# Tuning a minibinder against an EAL domain-containing protein

The starting design is a 78-residue helical minibinder that lies against an EAL domain-containing protein, its first helix across a largely hydrophobic patch and its fourth helix beginning beside a target loop. Nothing here is measured in a lab: the structures and every outcome come from computer prediction.

Target sequence: MRCKSDYILMLEPVHAISGEVVAWELLTRFADDADTNNKRNPDRDAGFFSRLSADEKWQLFLHQVEKLIQLYHAGFEQVISVNVDRDIVSGIFKDAEIQRKLAALARLRLEISAFFTAHFNSADLLILKGVAKITPAPLWLDDFGPGYSNLTMLDSGIFDIVKIDKNFFWQFGDDRTFYILLDHLNQLCRGVIIEGVEHQRQVDLLSQKSIYGMQGYHWKSVYLTDLLAQV

Starting binder sequence: SKLKFTQEEAEAIFKMFAEYLKEWLKRTEGKVSKERYEFNKKTAELLEAGLIMAEHLDKLPPGSNAYFVLQKVKELNQ

A model of the two together, with the target as the first chain:
């Protein structure tokens, strides 16, 4: 089912090194895109998403939550992450009904947008701690890279998963130092997801590493409606 | 949790951070906020200047990943 703004909801699988799907990321494909073989276009989607008003992003978030409620009520049992930014966090704090719905979604993970990665401070920590109390499970941190305060955010103890930025992985994924850093990240949270896995060679490389999961164009995303048909 | 980095690990990580930030600056010039761009540019310049010893903590930008790593090195040596 599409939202009124012509959004198509997709799920991108996260694969453990064993090959199992261990989680899904909920993604929105915008209808203004040409059909491109069911592939996400992150540059175009990010640009369009950034032009949405706070209200438009909030309505999209409400639609995503309602679809996840339907999916889990139909018997789906796997973890799904949903991306939230500062505007969506603000909306959550203002809406007791959405807080109640989020508290009831045991397999939902809120994936925190890079907007919280500028400068970590005590006010940002309070906001993140507040968000972490709303959901039953710890938060996921998106887009870890050498910029900004990712390590300070992870050390706060409210994240259990961190995702490694694809450009960081592409540049250093063959470098020993990259995996020394990942070993330290594994001490700060439950695990690391590598983004931007597009080739079998990268899968083979990562299958020798201590990571929670891999995601990227190597695997096809699915329509949310296809997952509804399976339950 | 109290993460600890050895001096040798911090040195290797700082080199990797500096190299990443140089490529990031090339990719993002004119495409990100000036605040974000200048913060990362300053961090890269400081890492290239070799600010990797515990006594250099006050010279690194607070809140940067480099500041975090060096702080943990300093704590390990206490």

In the binder's first helix, Met16, Phe17 and Tyr20 together cover target Pro146, Phe168, Phe172, Phe178 and Leu181. In the fourth, Asn65 hydrogen-bonds to the target backbone between Gly145 and Leu151, while Phe68 rests on target Leu151, Thr152 and Asp155. The second helix reaches target Tyr148, and the binder's N-terminal loop lies against target His184.

## 1. Glu35 to Gln

What happens when Glu35, in the binder's second helix, becomes a neutral Gln? Predicted affinity holds steady, and the starting design is kept. Glu35 only grazes target His119, whereas Gln35 settles against it. Nearby, binder Asn40 gains a hydrogen bond to the backbone of target Gly147, and binder Phe39 leaves target Tyr148, with no net benefit.

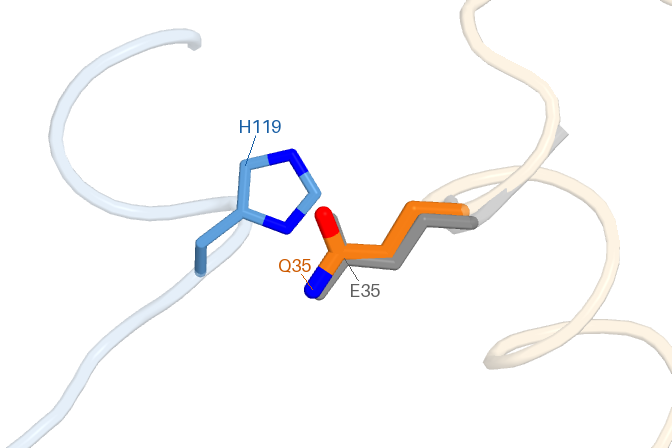
Glu35 to Gln, with the old side chain in gray, the new one in orange and target His119 in blue. These views use one predicted model apiece and draw its polar contacts as dashes; the discussion ignores those that don't recur across predictions.

## 2. Leu46 to Val

Does shortening Leu46 to Val, further along the same helix, matter? Predicted affinity rises sharply, making this the best design so far, and Val46 is carried forward.

Neither side chain keeps a contact with the target. Binder Asn40 and Phe39 shift just as they do in the previous variant, where nothing is gained, so the contacts do not explain the rise. The smaller side chain may alter how the binder's own helices fit together.

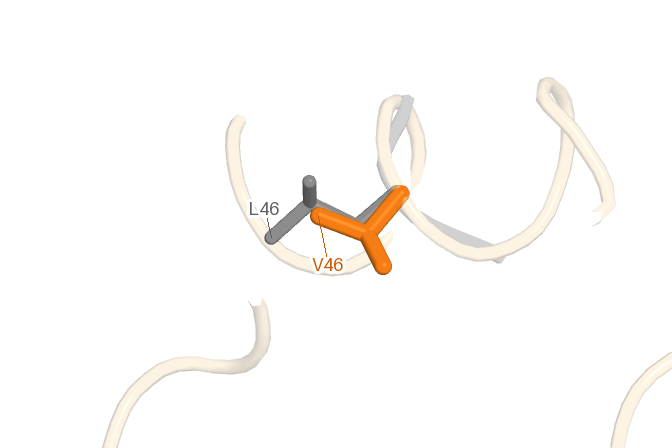
Leu46 to Val, with no target residue near enough to be drawn.

## 3. Glu19 to Leu, Leu21 to Tyr, Asn40 to Gln

How does the binder fare with Glu19 to Leu and Leu21 to Tyr in its first helix, plus Asn40 to Gln in its second? Predicted affinity falls, and the mutations are dropped.

Leu19 preserves Glu19's backbone hydrogen bond to target Gln171 and its contact with Phe172. Tyr21 gives up Leu21's packing against target Pro146 and merely brushes Gly145, while the longer Gln40 bonds to the backbone of target Pro146 instead of Gly147. A poorer fit along this loop is plausible, but no single mutation can be blamed.

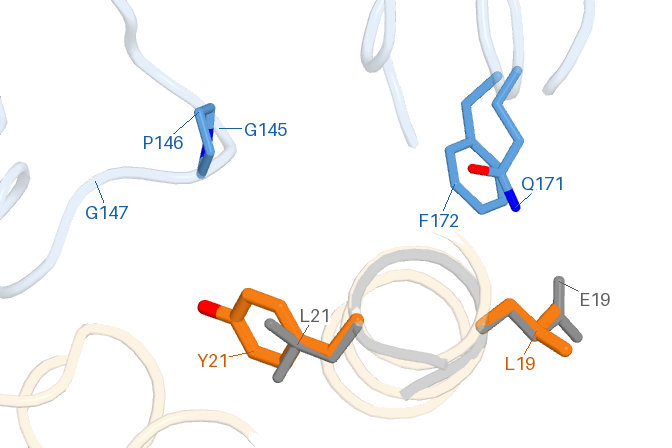
Glu19 to Leu and Leu21 to Tyr, with target Gly145, Pro146, Gly147, Gln171 and Phe172.

## 4. Ala12 to Ser, Ala54 to Pro, Asn65 to Asp

What about Ala12 to Ser, Ala54 to Pro and Asn65 to Asp, in the binder's first, third and fourth helices? Together they raise predicted affinity, and all three join Val46 in the best design so far.

Ser12 touches target Thr177 as alanine does, and position 54 has no lasting target contact. Asp65 retains hydrogen bonds to the backbone of target Asn150 and Leu151, trades those to Gly145 and Tyr148 for bonds to Gly147, and also engages the Asn150 side chain. Binder Gly63 now pairs backbone to backbone with target Ser149, while binder Tyr20 loses its bond to target Asp165.

A carboxylate suits the exposed backbone NH groups at the start of a helix, which is where target Asn150 and Leu151 sit. That makes Asp65 a plausible contributor, though this variant does not isolate it.

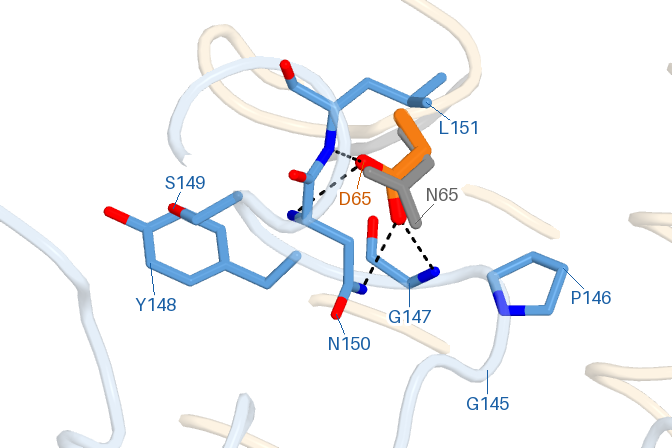
Asn65 to Asp beside the target stretch from Gly145 to Leu151.

## 5. Gly63 to His

What does a side chain do at the binder's loop residue Gly63, here mutated to His? Predicted affinity barely moves, so glycine stays. Both residues make the same backbone hydrogen bond with target Ser149, an interaction that needs no side chain.

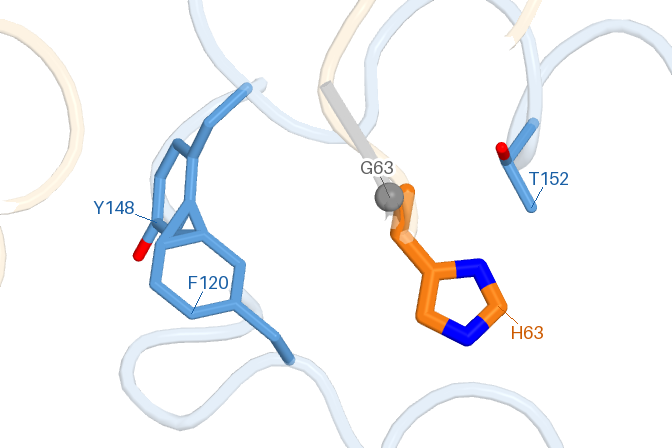
Gly63 to His, with target Phe120, Tyr148 and Thr152.

## 6. Phe5 to Tyr, Tyr20 to Leu, Lys72 to His

What follows from Phe5 to Tyr in the binder's N-terminal loop, Tyr20 to Leu in its first helix and Lys72 to His in its fourth? Predicted affinity falls steeply, and none is kept.

Tyr5 adds a hydrogen bond to target His184 and contact with Ile180. His72 also meets target His184, whereas Lys72 skims Asp155. Leu20 still reaches target Pro146, Phe168 and Phe172 but exchanges Gly145 for Gln171, which loses its contacts with binder Glu19 and Glu23. Binder Leu3 also leaves target Leu188. Losing the aromatic ring or crowding target His184 could each be costly; this variant cannot separate them.

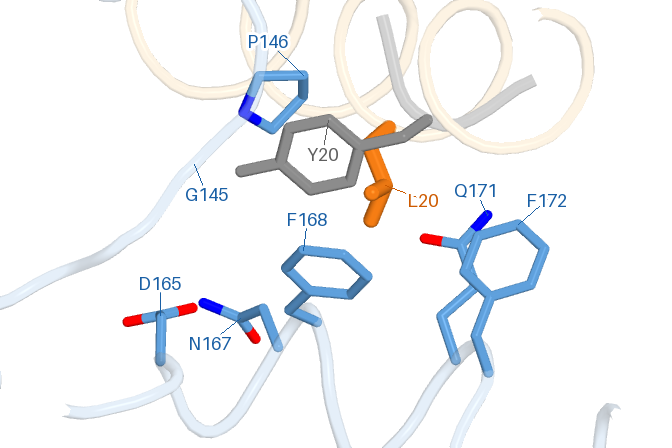
Tyr20 to Leu among target residues including Gly145, Pro146, Phe168, Gln171 and Phe172.

## 7. Glu23 to Asn

Does Glu23 to Asn in the binder's first helix make a difference? Predicted affinity stays level, and Glu23 remains. Asn23 keeps the contact with target Gln171 and adds a hydrogen bond, which may only replace one that water would otherwise provide.

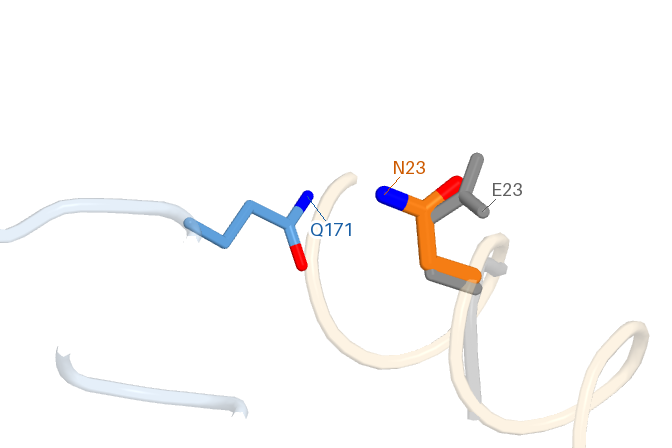
Glu23 to Asn next to target Gln171.

## 8. Asp65 to His

What if Asp65, in the binder's fourth helix, becomes His? The result is a fall in predicted affinity, so aspartate is retained.

His65 lies against target Phe144 and Gly145, bonding to the Gly145 backbone and still to the Asn150 side chain. It loses aspartate's bonds to the backbone of target Gly147, Asn150 and Leu151. Because this mutation comes alone, it shows that position 65 matters to the prediction, probably because a compact hydrogen-bond acceptor fits best.

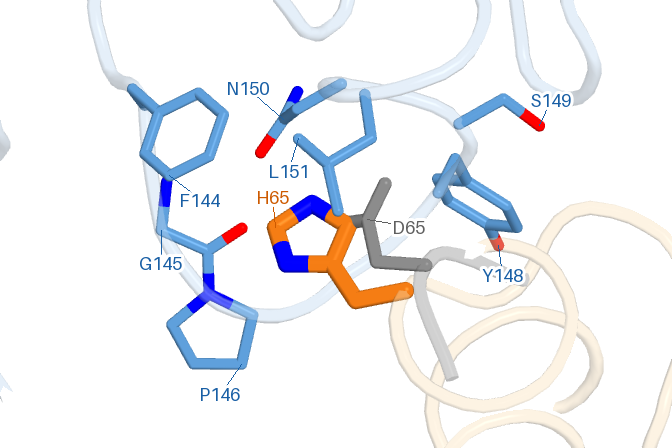
Asp65 to His, with target residues including Phe144, Gly145, Asn150 and Leu151.

## 9. Glu19 to Thr, Asp65 to Arg, Phe68 to Trp

How does Glu19 to Thr in the binder's first helix combine with Asp65 to Arg and Phe68 to Trp in its fourth? Predicted affinity falls far below that of the best design so far, and the variant is set aside.

Thr19 keeps target Phe172 but loses the backbone bond to Gln171. Arg65 bonds to the backbone of target Gly145 and Gly147 and abandons Asn150 and Leu151. Trp68 exchanges target Thr152 for Leu188 and hydrogen-bonds to Asp155. A long cation should suit the start of a helix poorly, in line with the His65 result, although the other mutations may share the cost.

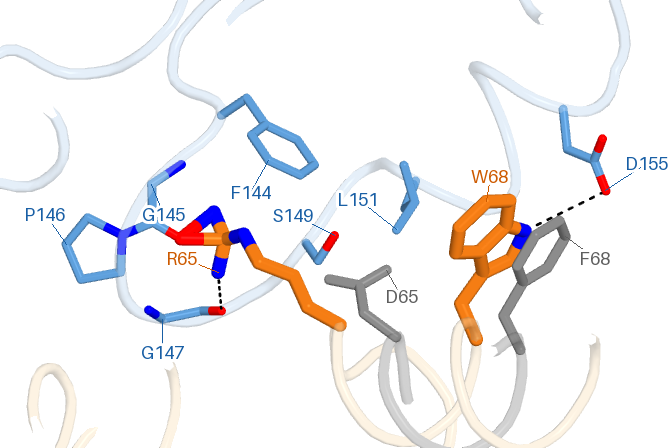
Asp65 to Arg and Phe68 to Trp, with target residues including Gly145, Gly147, Leu151 and Asp155.

## 10. Ala44 to Leu, Met53 to Phe, Tyr67 to Arg

What comes of Ala44 to Leu in the binder's second helix, Met53 to Phe in a loop and Tyr67 to Arg in the fourth helix? Predicted affinity is essentially unchanged, and none is adopted. These positions have no persistent target contact before or after, although binder Phe17 slips off target Leu181.

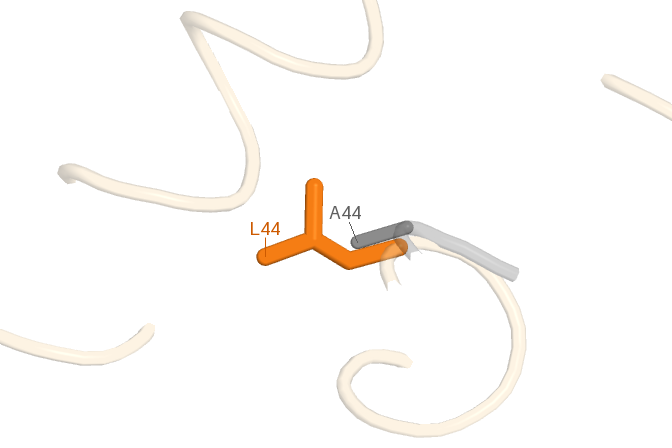
Ala44 to Leu, with no target residue within drawing range.

## 11. Pro62 to Phe

Does Pro62 to Phe, in the loop before the binder's fourth helix, shift the balance? Predicted affinity remains about the same, so proline stays. Pro62 has no regular target partner, and Phe62 only grazes target Tyr148, probably burying too little surface to count.

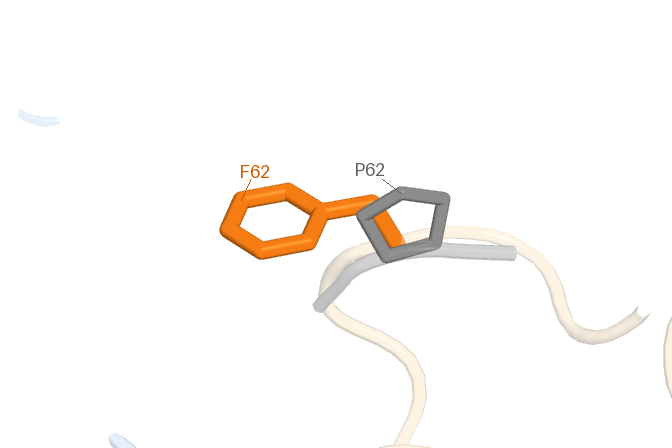
Pro62 to Phe, with no target residue close enough to appear.

## 12. Leu21 to Phe

How does Leu21 to Phe in the binder's first helix turn out? There is no appreciable change in predicted affinity, and leucine is kept. Phe21 presses on target Pro146 and Gly147, which Leu21 now only brushes, but binder Tyr20 loses contact with target Gly145. The gain and loss may cancel.

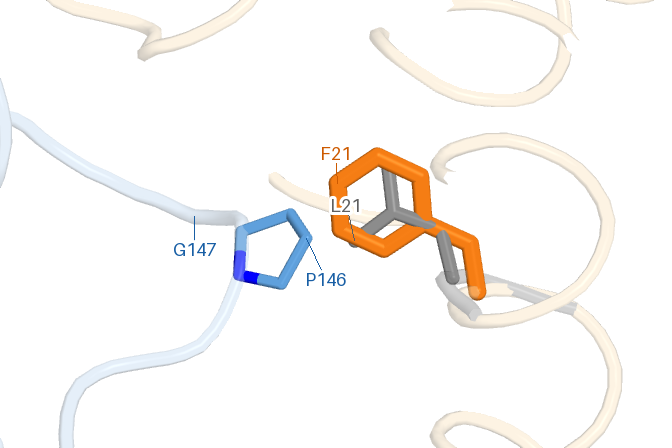
Leu21 to Phe beside target Pro146 and Gly147.

## 13. Leu76 to Asn

What happens when Leu76, late in the binder's fourth helix, becomes a polar Asn? Predicted affinity holds, and the mutation is not carried forward. Neither residue consistently reaches the target.

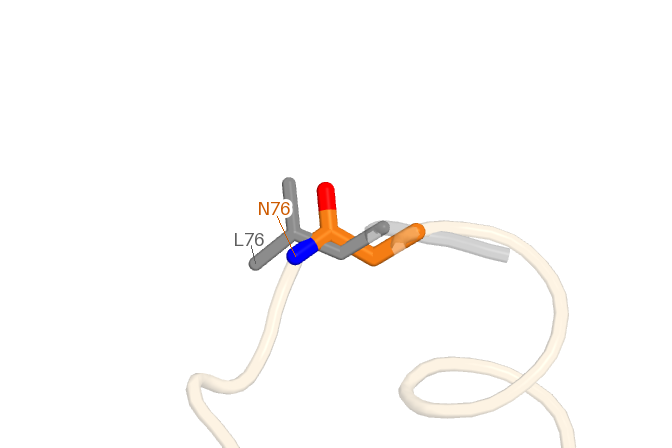
Leu76 to Asn, with no target residue near enough to show.

## 14. Ile52 to Thr

And if the binder's loop residue Ile52 becomes Thr? Predicted affinity again stays level, leaving isoleucine in place. Neither side chain has a stable target contact, so the added polarity probably goes unfelt at the interface.

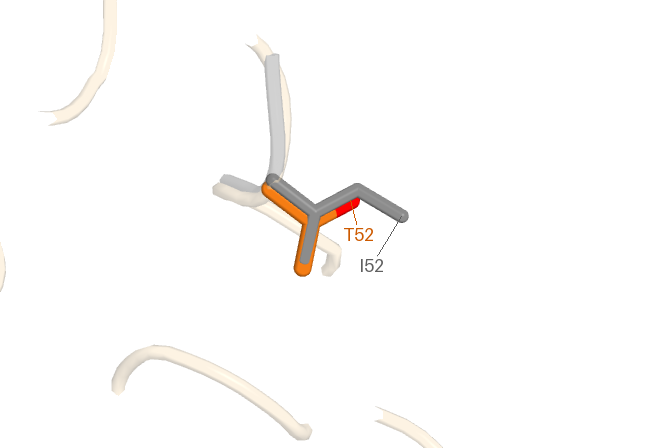
Ile52 to Thr, too far from the target for any of its residues to be drawn.

## 15. Tyr20 to Phe, Phe39 to His, Val69 to Ile

What is the effect of Tyr20 to Phe, Phe39 to His and Val69 to Ile, in the binder's first, second and fourth helices? They leave predicted affinity about where it is and are not kept.

Phe20 preserves tyrosine's packing and adds target Asn167, His39 takes over the contact with target Tyr148, and Ile69 sits more fully on target Leu151 than valine does. This suggests that the ring at position 20 matters more than its hydroxyl.

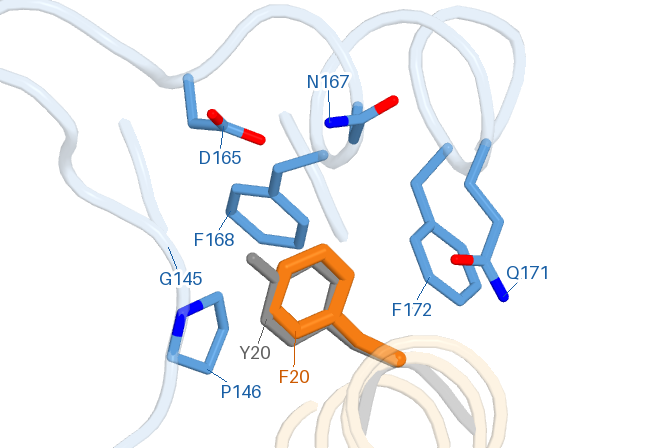
Tyr20 to Phe, with target Gly145, Pro146, Asp165, Asn167, Phe168 and Phe172 among those drawn.

## 16. Arg36 to Asn

Does Arg36 to Asn in the binder's second helix alter the outcome? Predicted affinity hardly changes, so arginine stays. Arg36 leans on target Phe115, while Asn36 meets Thr117 and Tyr148 and bonds to the Ala118 backbone. This edge of the interface seems to accept either arrangement.

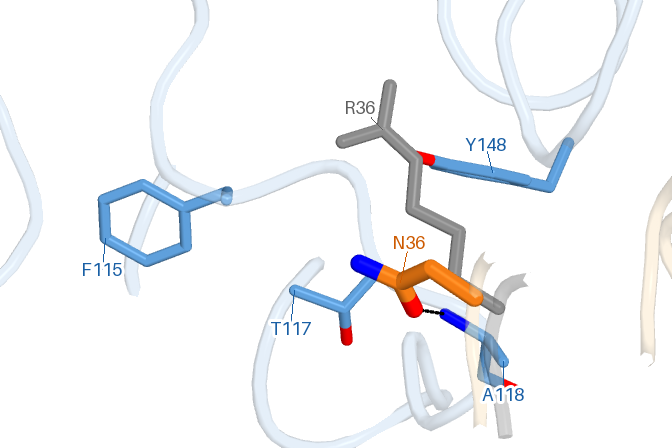
Arg36 to Asn, with target Phe115, Thr117, Ala118 and Tyr148.

## What this target wants from a binder

The best design overall is variant 4, carrying Ala12 to Ser, Leu46 to Val, Ala54 to Pro and Asn65 to Asp. Its predicted affinity is far above the starting design's, and its interface is modelled with confidence.

Final binder sequence: SKLKFTQEEAESIFKMFAEYLKEWLKRTEGKVSKERYEFNKKTAEVLEAGLIMPEHLDKLPPGSDAYFVLQKVKELNQ

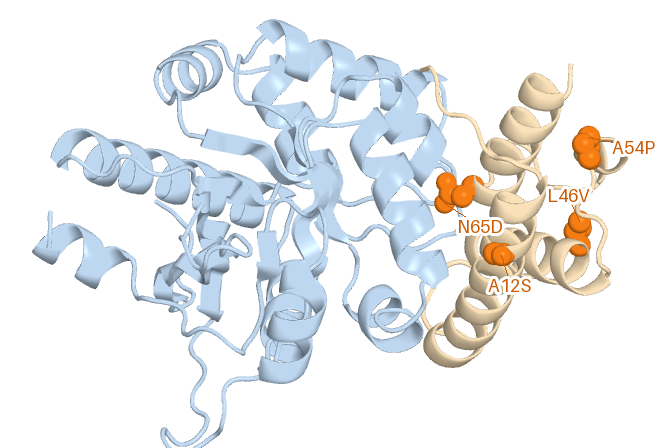
The whole final complex, with the target in pale blue, the binder in pale orange and side chains that differ from the start as orange spheres.

The predictions favor a compact hydrogen-bond acceptor at binder position 65, with Asp in the best design facing the backbone of target Gly147, Asn150 and Leu151. They also appear to favor an aromatic ring, Tyr or Phe, at position 20. It shares the target's hydrophobic patch with binder Met16 and Phe17, while binder Leu3, Phe5 and Phe68 extend the nonpolar contact, though none of these is tested alone. Away from the interface, Val is strongly preferred to Leu at binder position 46.

The predictions disfavor His65 and the combinations containing Arg65, Leu20 or Tyr21. Extra contacts at the rim, as at binder positions 23, 35 and 36, bring little predicted affinity, so a new hydrogen bond is not in itself an improvement.